# Two helices on an acetyltransferase: a walk through the interface

## The sequences and the site

We began with two chains, an acetyltransferase from Bacillota and a 63-residue minibinder.

Target: MTIRSARVSDAKDLLAIYAPYVEKTAITFEYTVPSLSEFEHRISHTLTKYPYLVYEEDAHILGYAYASTYKARAAYDWSCEVSIYVAEEARGRHIGTKLYEALESHLQAKGICNLLACITYPNDPSVQFHSQRGYQQVAHFKKIGYKGDKWHDIIWRQKRL

Starting binder: MTLVERLDEVLERLRQGYIAAVEAFDAGDPDALKVHDELTDASFATTERYIEERAKERARNGQ

Backbone model:
């Protein structure tokens, strides 16, 4: 197994992991699967500022994690949002733990000290995963996003590095 | 300069090169993808070494 930086050339494989989350769940509030070109640009532009990591076994990408800007104002420069997606067939194999360990280490090396995870609620597996990683709930927004003909809550969980 | 400080300078130069490669990729240069991939690999490896060397430095300083 290998954790490495995402490459723009990975975009098709990463999109294949992401697309089912868009189409079948409210885990992401995105409605439409992005085009390959749009996903390539998301990877390349994220990498100008933040780590974007993949978990790979035998030339197969099984999950990825990245950080993004929480808010633009300069006082937030030491904070970021973190996101993770694991291929459906690869869940329950500690891939998320290994990805977040590397991501948090790289973010700390960049001087970032506040990590925020936005989680559609309820989502007991994600809450348990983030709790085991040291993220604590700091907000619950009720009926904040509309998808799949219903309103969804989110929670925010925070980890200080 | 310490090794940790030197690796930090290398990381900044890699970031600058990566930004240039992203700009060329956005402009449609077909060679930019390979350069982007190579620079992201180098940046990852250098970050891993920076983390390792910083931990060694802190251990020597009792931190």
């Amino acid at each position: 197994m290998t954790i490495r930086s995402a490459r723009v050339s990975d975009a098709k494989d990463l999109l294949a992991i992401y697309a089912p989350y868009v189409e079948k769940t409210a885990i992401t509030f995105e409605y439409t699967v992005p085009s390959l070109s749009e996903f390539e640009h998301r990877i390349s532009h994220t990498l100008t500022k933040y780590p974007y990591l993949v978990y790979e076994e035998d030339a197969h990408i099984l999950g990825y994690a990245y950080a993004s800007t929480y808010k633009a104002r300069a006082a937030y420069d030491w904070s970021c949002e973190v996101s993770i997606y694991v291929a459906e067939e690869a869940r329950g194999r500690h891939i998320g733990t290994k990805l977040y360990e590397a991501l948090e280490s790289h973010l700390q090396a960049k001087g970032i000290c506040n990590l925020l995870a936005c989680i559609t609620y309820p989502n007991d597996p994600s809450v348990q995963f983030h709790s085991q990683r040291g993220y604590q709930q700091v907000a619950h927004f009720k009926k904040i996003g509309y998808k799949g003909d219903k309103w969804h809550d989110i929670i925010w969980r925070q980890k200080r590095l | 300069m310490t090794l940790v400080e030197r690796l930090d300078e290398v990381l900044e130069r890699l970031r600058q090169g990566y930004i240039a490669a992203v700009e060329a990729f956005d402009a449609g240069d077909p060679d930019a993808l390979k350069v982007h991939d190579e620079l992201t690999d180098a940046s990852f490896a250098t970050t891993e070494r920076y983390i390792e060397e910083r931990a060694k430095e802190r251990a020597r300083n009792g931190q």

The site combined several pieces of the target: a helix running from E40 to T48, a second helical stretch from S105 to A109, strand residues I3 to S5 and L53, and the segment from A6 to S9. The binder met it with two helices. Its helix 1 faced the E40 to T48 side, while its helix 2 crossed from V8 and R7 towards H106 and A109.

Every structure here, and the direction of every change in binding, was computed; none of it was checked by experiment.

## Around H106 and T48

The first variant carried E48K, in helix 2 of the binder. It was predicted to be severely damaging, so the parent sequence stayed as it was. In the parent, E48 hydrogen-bonded to the target's H106. With lysine, the model gave no trustworthy placement, so there were no new contacts to compare. The likely problem was the reversal of charge beside that histidine.

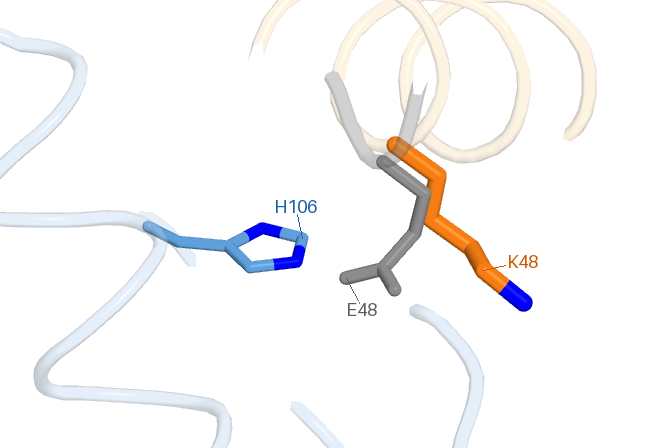
Close-up of E48K near the target's H106, with the old side chain in gray, the new one in orange and the target in blue. The close-ups each come from a single predicted structure, whose polar contacts are dashed; the description keeps to bonds found in a majority of the models.

Next came Y18I, in helix 1. This substitution was predicted to improve binding, and it became part of the parent sequence. Y18 had rested on the target's L47 and T48; I18 kept only T48. Elsewhere, binder H36 gained a hydrogen bond to the backbone of S44 and E48 gained contact with H106, while F25 lost V8. A smaller, fully nonpolar side chain may simply have suited this spot better than a tyrosine.

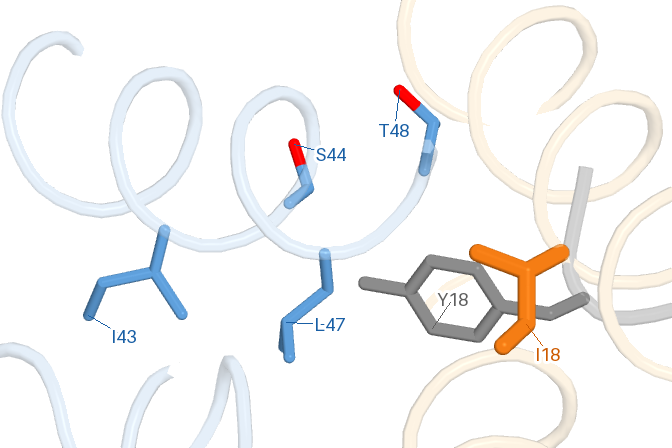
Close-up of Y18I with the target's I43, S44, L47 and T48.

The following variant joined two substitutions, R15L/Y50F, one in each helix. A loss was predicted, and neither was kept. R15 had only grazed the target's T48, whereas L15 sat firmly against it. At position 50, phenylalanine held the same contact with A109 that tyrosine had. Nothing in these contacts explained the loss, and the pair could not be separated.

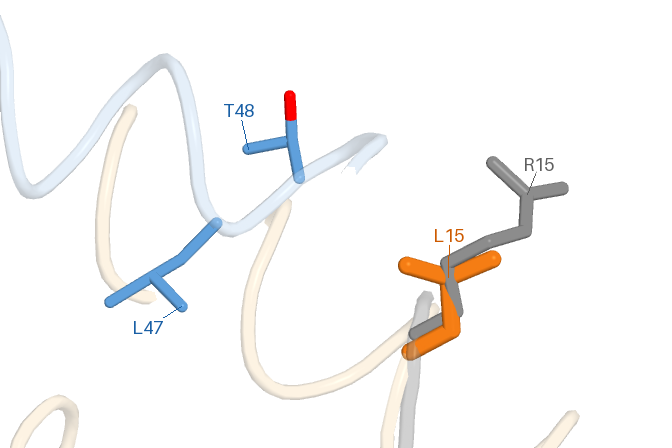
Close-up of R15L with the target's L47 and T48.

## Along S44, L47 and T48

V22I, in the middle of helix 1, added a single carbon. The calculation disfavored it, and the parent sequence was unchanged. V22 had touched the target's S44, H45 and T48; I22 kept only S44. Its neighbors suffered too: I18 lost T48, D26 lost a hydrogen bond to H45, and H36 lost its bond to the backbone of S44. The extra bulk probably pushed the surrounding contacts out of place.

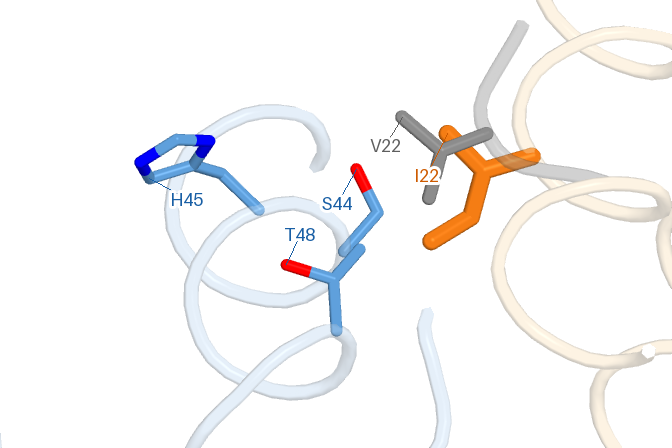
Close-up of V22I with the target's S44, H45 and T48.

Position 15 came up again, this time alone, as R15S. It was predicted to be tolerated, with next to no change, and was not carried forward. Arginine and serine both made only glancing contact with the target's T48. A side chain that did so little there could plausibly be shortened at little cost.

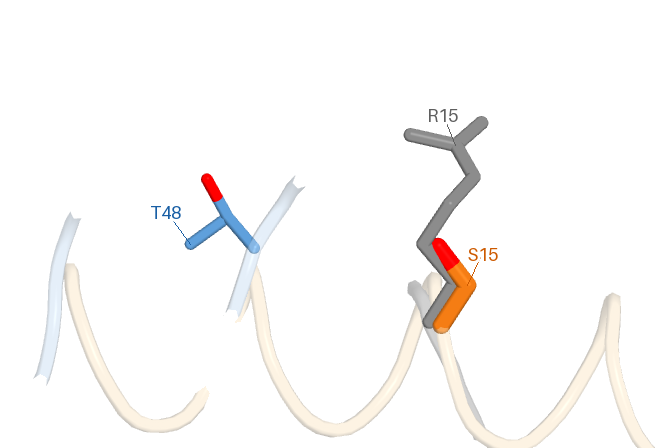
Close-up of R15S with the target's T48.

T40I moved us to helix 2, where the binder's T40 lay against the target's L47. A large loss was predicted, and threonine stayed. The isoleucine version had no reliable modelled pose, so its contacts could not be read. Since L47 is itself nonpolar, greasiness alone was an unlikely culprit; the added size may have been harder to fit.

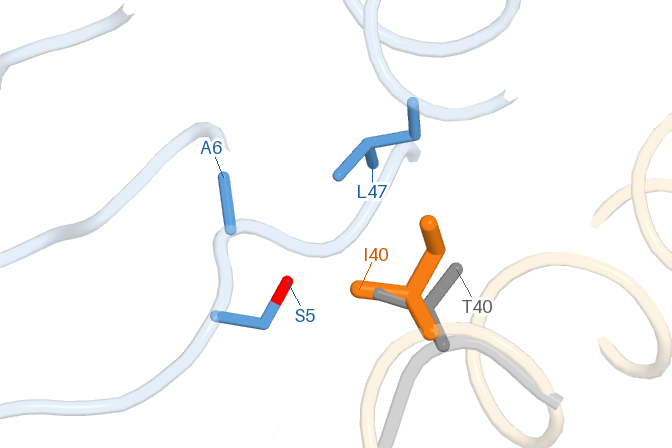
Close-up of T40I, laid onto the earlier design's pose, with the target's S5, A6 and L47.

Another pair followed, I19V/Y50F. Together they were predicted to be advantageous, and both entered the parent sequence. V19 still touched the target's T48, as I19 had, and F50 still touched A109, as Y50 had. The contact lists were the same before and after, so they did not explain the gain, and the credit could not be assigned to either substitution.

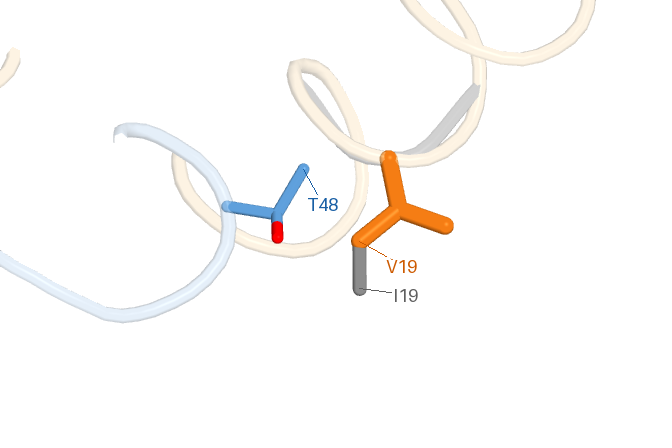
Close-up of I19V with the target's T48.

## The middle of the two helices

S43E put an acidic side chain on helix 2. It was predicted to impair binding, and the parent sequence kept its serine. Neither S43 nor E43 had a steady contact with the target, so the contacts offered no reason. This was a useful reminder that a position can matter to the prediction without touching the partner.

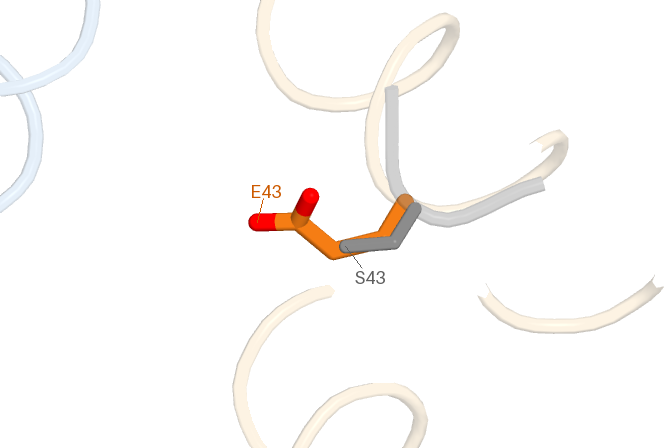
Close-up of S43E, where no target residue was close enough to be drawn.

F25Y added a hydroxyl group to an aromatic ring in helix 1. The calculation saw essentially no difference, and phenylalanine remained. F25 had lain against the target's E40 and H41; Y25 hydrogen-bonded to E40 and stayed against H41. Meanwhile, binder D41 lost some of its contact with the target's R7. The new polar contact may have roughly paid for what was given up.

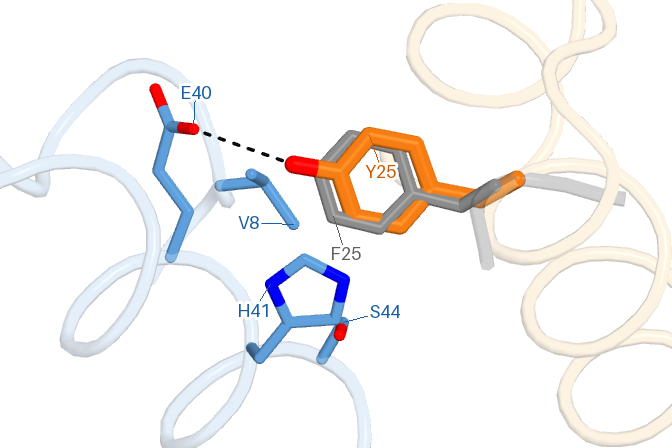
Close-up of F25Y with the target's V8, E40, H41 and S44.

V22A returned to the middle of helix 1, now trimming the side chain. It was favored by the calculation and joined the parent sequence. A22 itself did less than valine had, losing the target's H45 and only brushing S44 and T48. Its neighbors did more: I18 reached L47, F25 regained V8, and H36 formed a hydrogen bond with S44. The likeliest reading is that a smaller residue here let the larger ones around it settle closer.

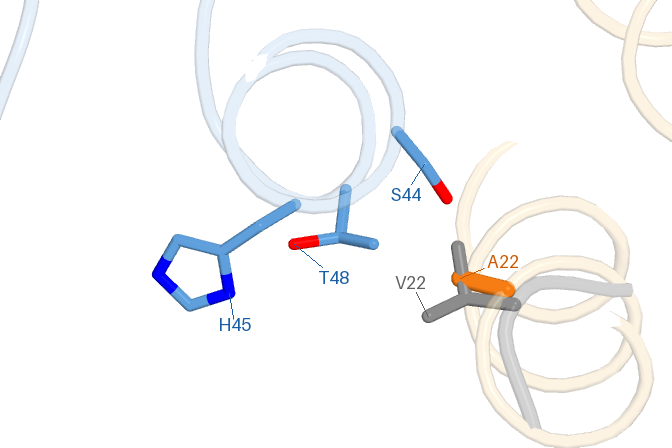
Close-up of V22A with the target's S44, H45 and T48.

H36T then tested one of those neighbors. The predicted loss was large, and histidine stayed. H36 had covered the target's V8, S44 and L47 while also hydrogen-bonding to S44. The threonine version gave no dependable pose. Threonine can form hydrogen bonds too, but it is much smaller, and it probably could not cover the same surface.

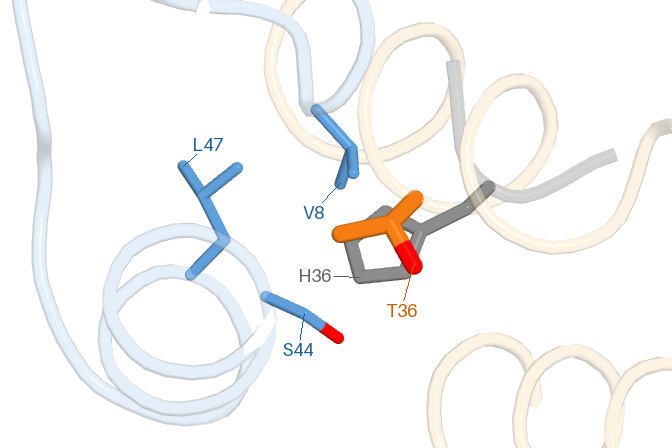
Close-up of H36T, laid onto the earlier design's pose, with the target's V8, S44 and L47.

## From L53 and H106 to H41

F44Q exchanged an aromatic ring in helix 2 for a polar amide. It was predicted to be very damaging and was dropped. F44 had filled a space among the target's R4, S5, L53 and H106; Q44 kept R4 and S5 but lost the other two. An uncharged polar chain was probably a poor stand-in for a large nonpolar ring next to L53.

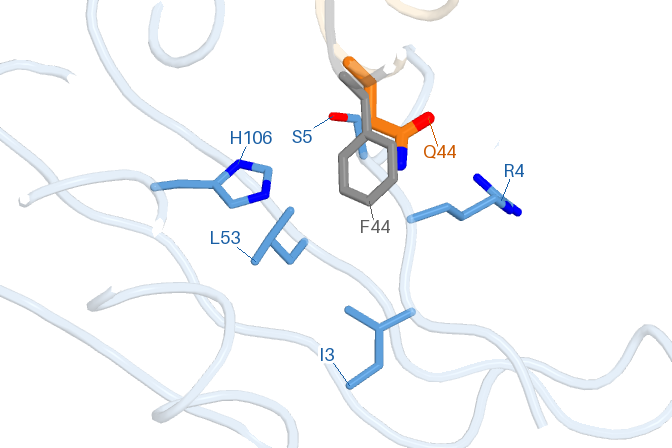
Close-up of F44Q with the target's I3, R4, S5, L53 and H106.

D26F made the opposite kind of exchange in helix 1, acid to aromatic. It was expected to reduce affinity, and aspartate was retained. D26 had hydrogen-bonded to the target's H41. F26 touched more residues, namely E40, H41 and S44, and R15 and F44 picked up contacts with T48 and I3. But I18 lost both L47 and T48, and F25 lost H41. The added ring seems to have displaced good neighbors while giving up a polar bond.

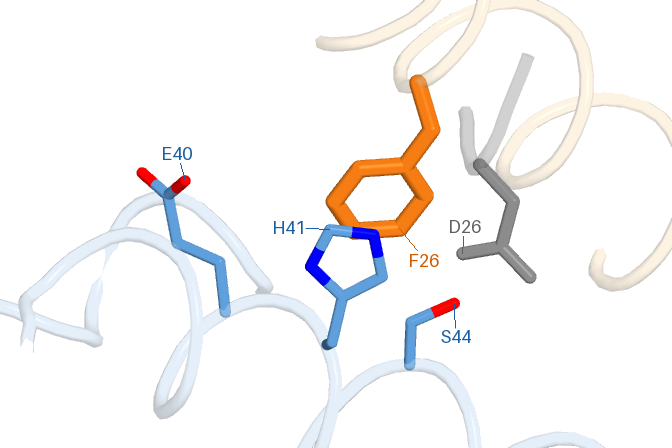
Close-up of D26F with the target's E40, H41 and S44.

## The A109 end and the R7 side

I51T lay further along helix 2. A loss was predicted, and isoleucine stayed in the parent sequence. I51 had rested on the target's S105, H106 and A109; T51 lost H106 and only skimmed the other two. Binder D41 also lost some contact with R7. Threonine is smaller and more polar, so it probably covered this patch less well.

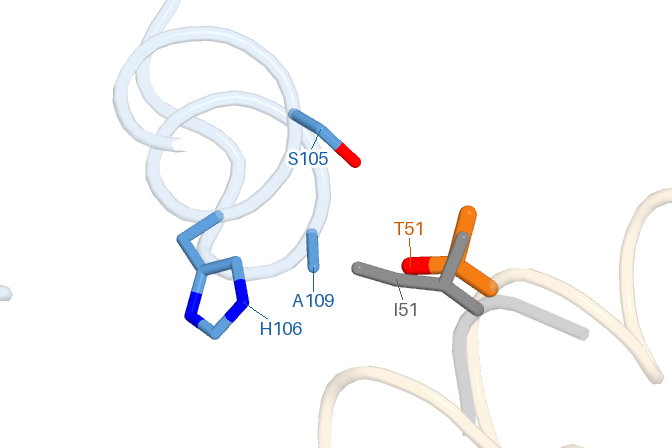
Close-up of I51T with the target's S105, H106 and A109.

R54F, one turn on, swapped a charged side chain for an aromatic one. The calculation strongly disfavored it, and arginine was kept. R54 had made only light contact with the target's Q108 and A109, and the phenylalanine version lacked a credible pose. Such slight contacts did not account for so large a predicted loss.

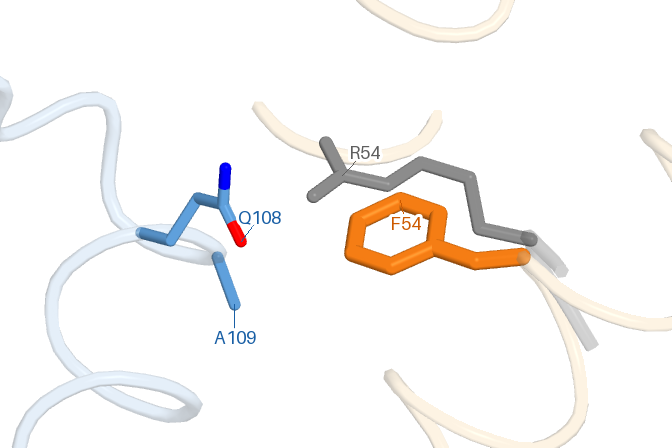
Close-up of R54F, laid onto the earlier design's pose, with the target's Q108 and A109.

D37E kept the negative charge and lengthened the side chain by one carbon. Even so, it was predicted to be severely damaging, and the parent sequence stood. D37 had lain against the target's R7 and hydrogen-bonded to both S9 and the backbone of V8. With glutamate, no pose could be trusted. As the charge was unchanged, the extra length was the probable fault.

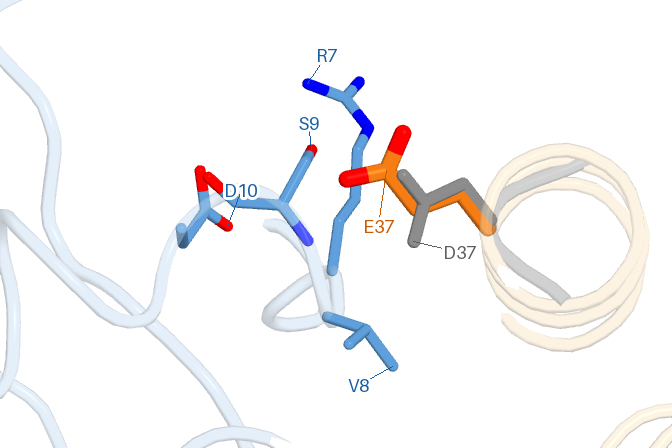
Close-up of D37E, laid onto the earlier design's pose, with the target's R7, V8, S9 and D10.

## The two helices together

The best design overall was the parent sequence set by V22A. It differed from the start by Y18I/I19V/V22A/Y50F, and a large gain over the starting binder was predicted.

Final binder: MTLVERLDEVLERLRQGIVAAAEAFDAGDPDALKVHDELTDASFATTERFIEERAKERARNGQ

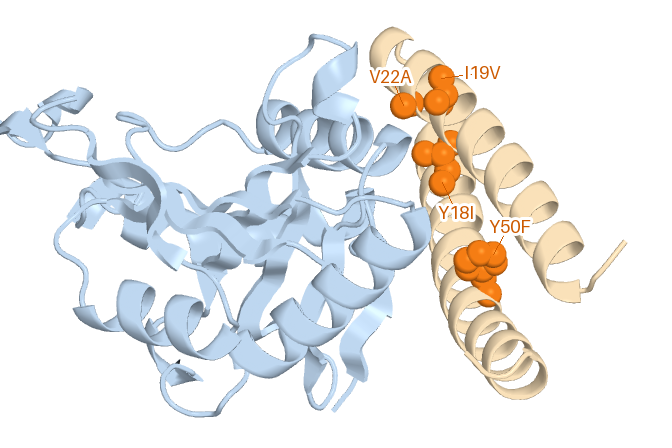
The whole final complex, with the target in pale blue, the binder in pale orange and the side chains that differ from the start as orange spheres.

## What this target wants from a binder

On helix 1, the predictions favored modest side chains facing the target's S44, L47 and T48. Isoleucine was preferred to tyrosine at 18, and at 22 the order ran alanine, valine, isoleucine, with the smallest best. Valine at 19 and phenylalanine at 50 came in together with a predicted gain, but Y50F had also been part of a losing pair, so neither is proven helpful alone. At 25, either aromatic residue served.

On helix 2, large nonpolar side chains were favored where they covered the target: phenylalanine at 44, beside L53 and H106, and isoleucine at 51, over S105, H106 and A109. Histidine at 36 combined coverage with a hydrogen bond to S44.

The polar positions looked exacting. The predictions favored aspartate at 26 for H41, aspartate at 37 for S9 and the V8 backbone, and glutamate at 48 for H106. D41 formed a salt bridge with R7, though no variant tested it.

What to avoid, then, was added bulk at 22 and probably at 40, a reversed charge at 48, and a longer acid at 37. Serine at 43 and arginine at 54 were also best left alone, for reasons the contacts did not reveal. Position 15 tolerated serine, while leucine there was seen only in a losing pair and remains in doubt.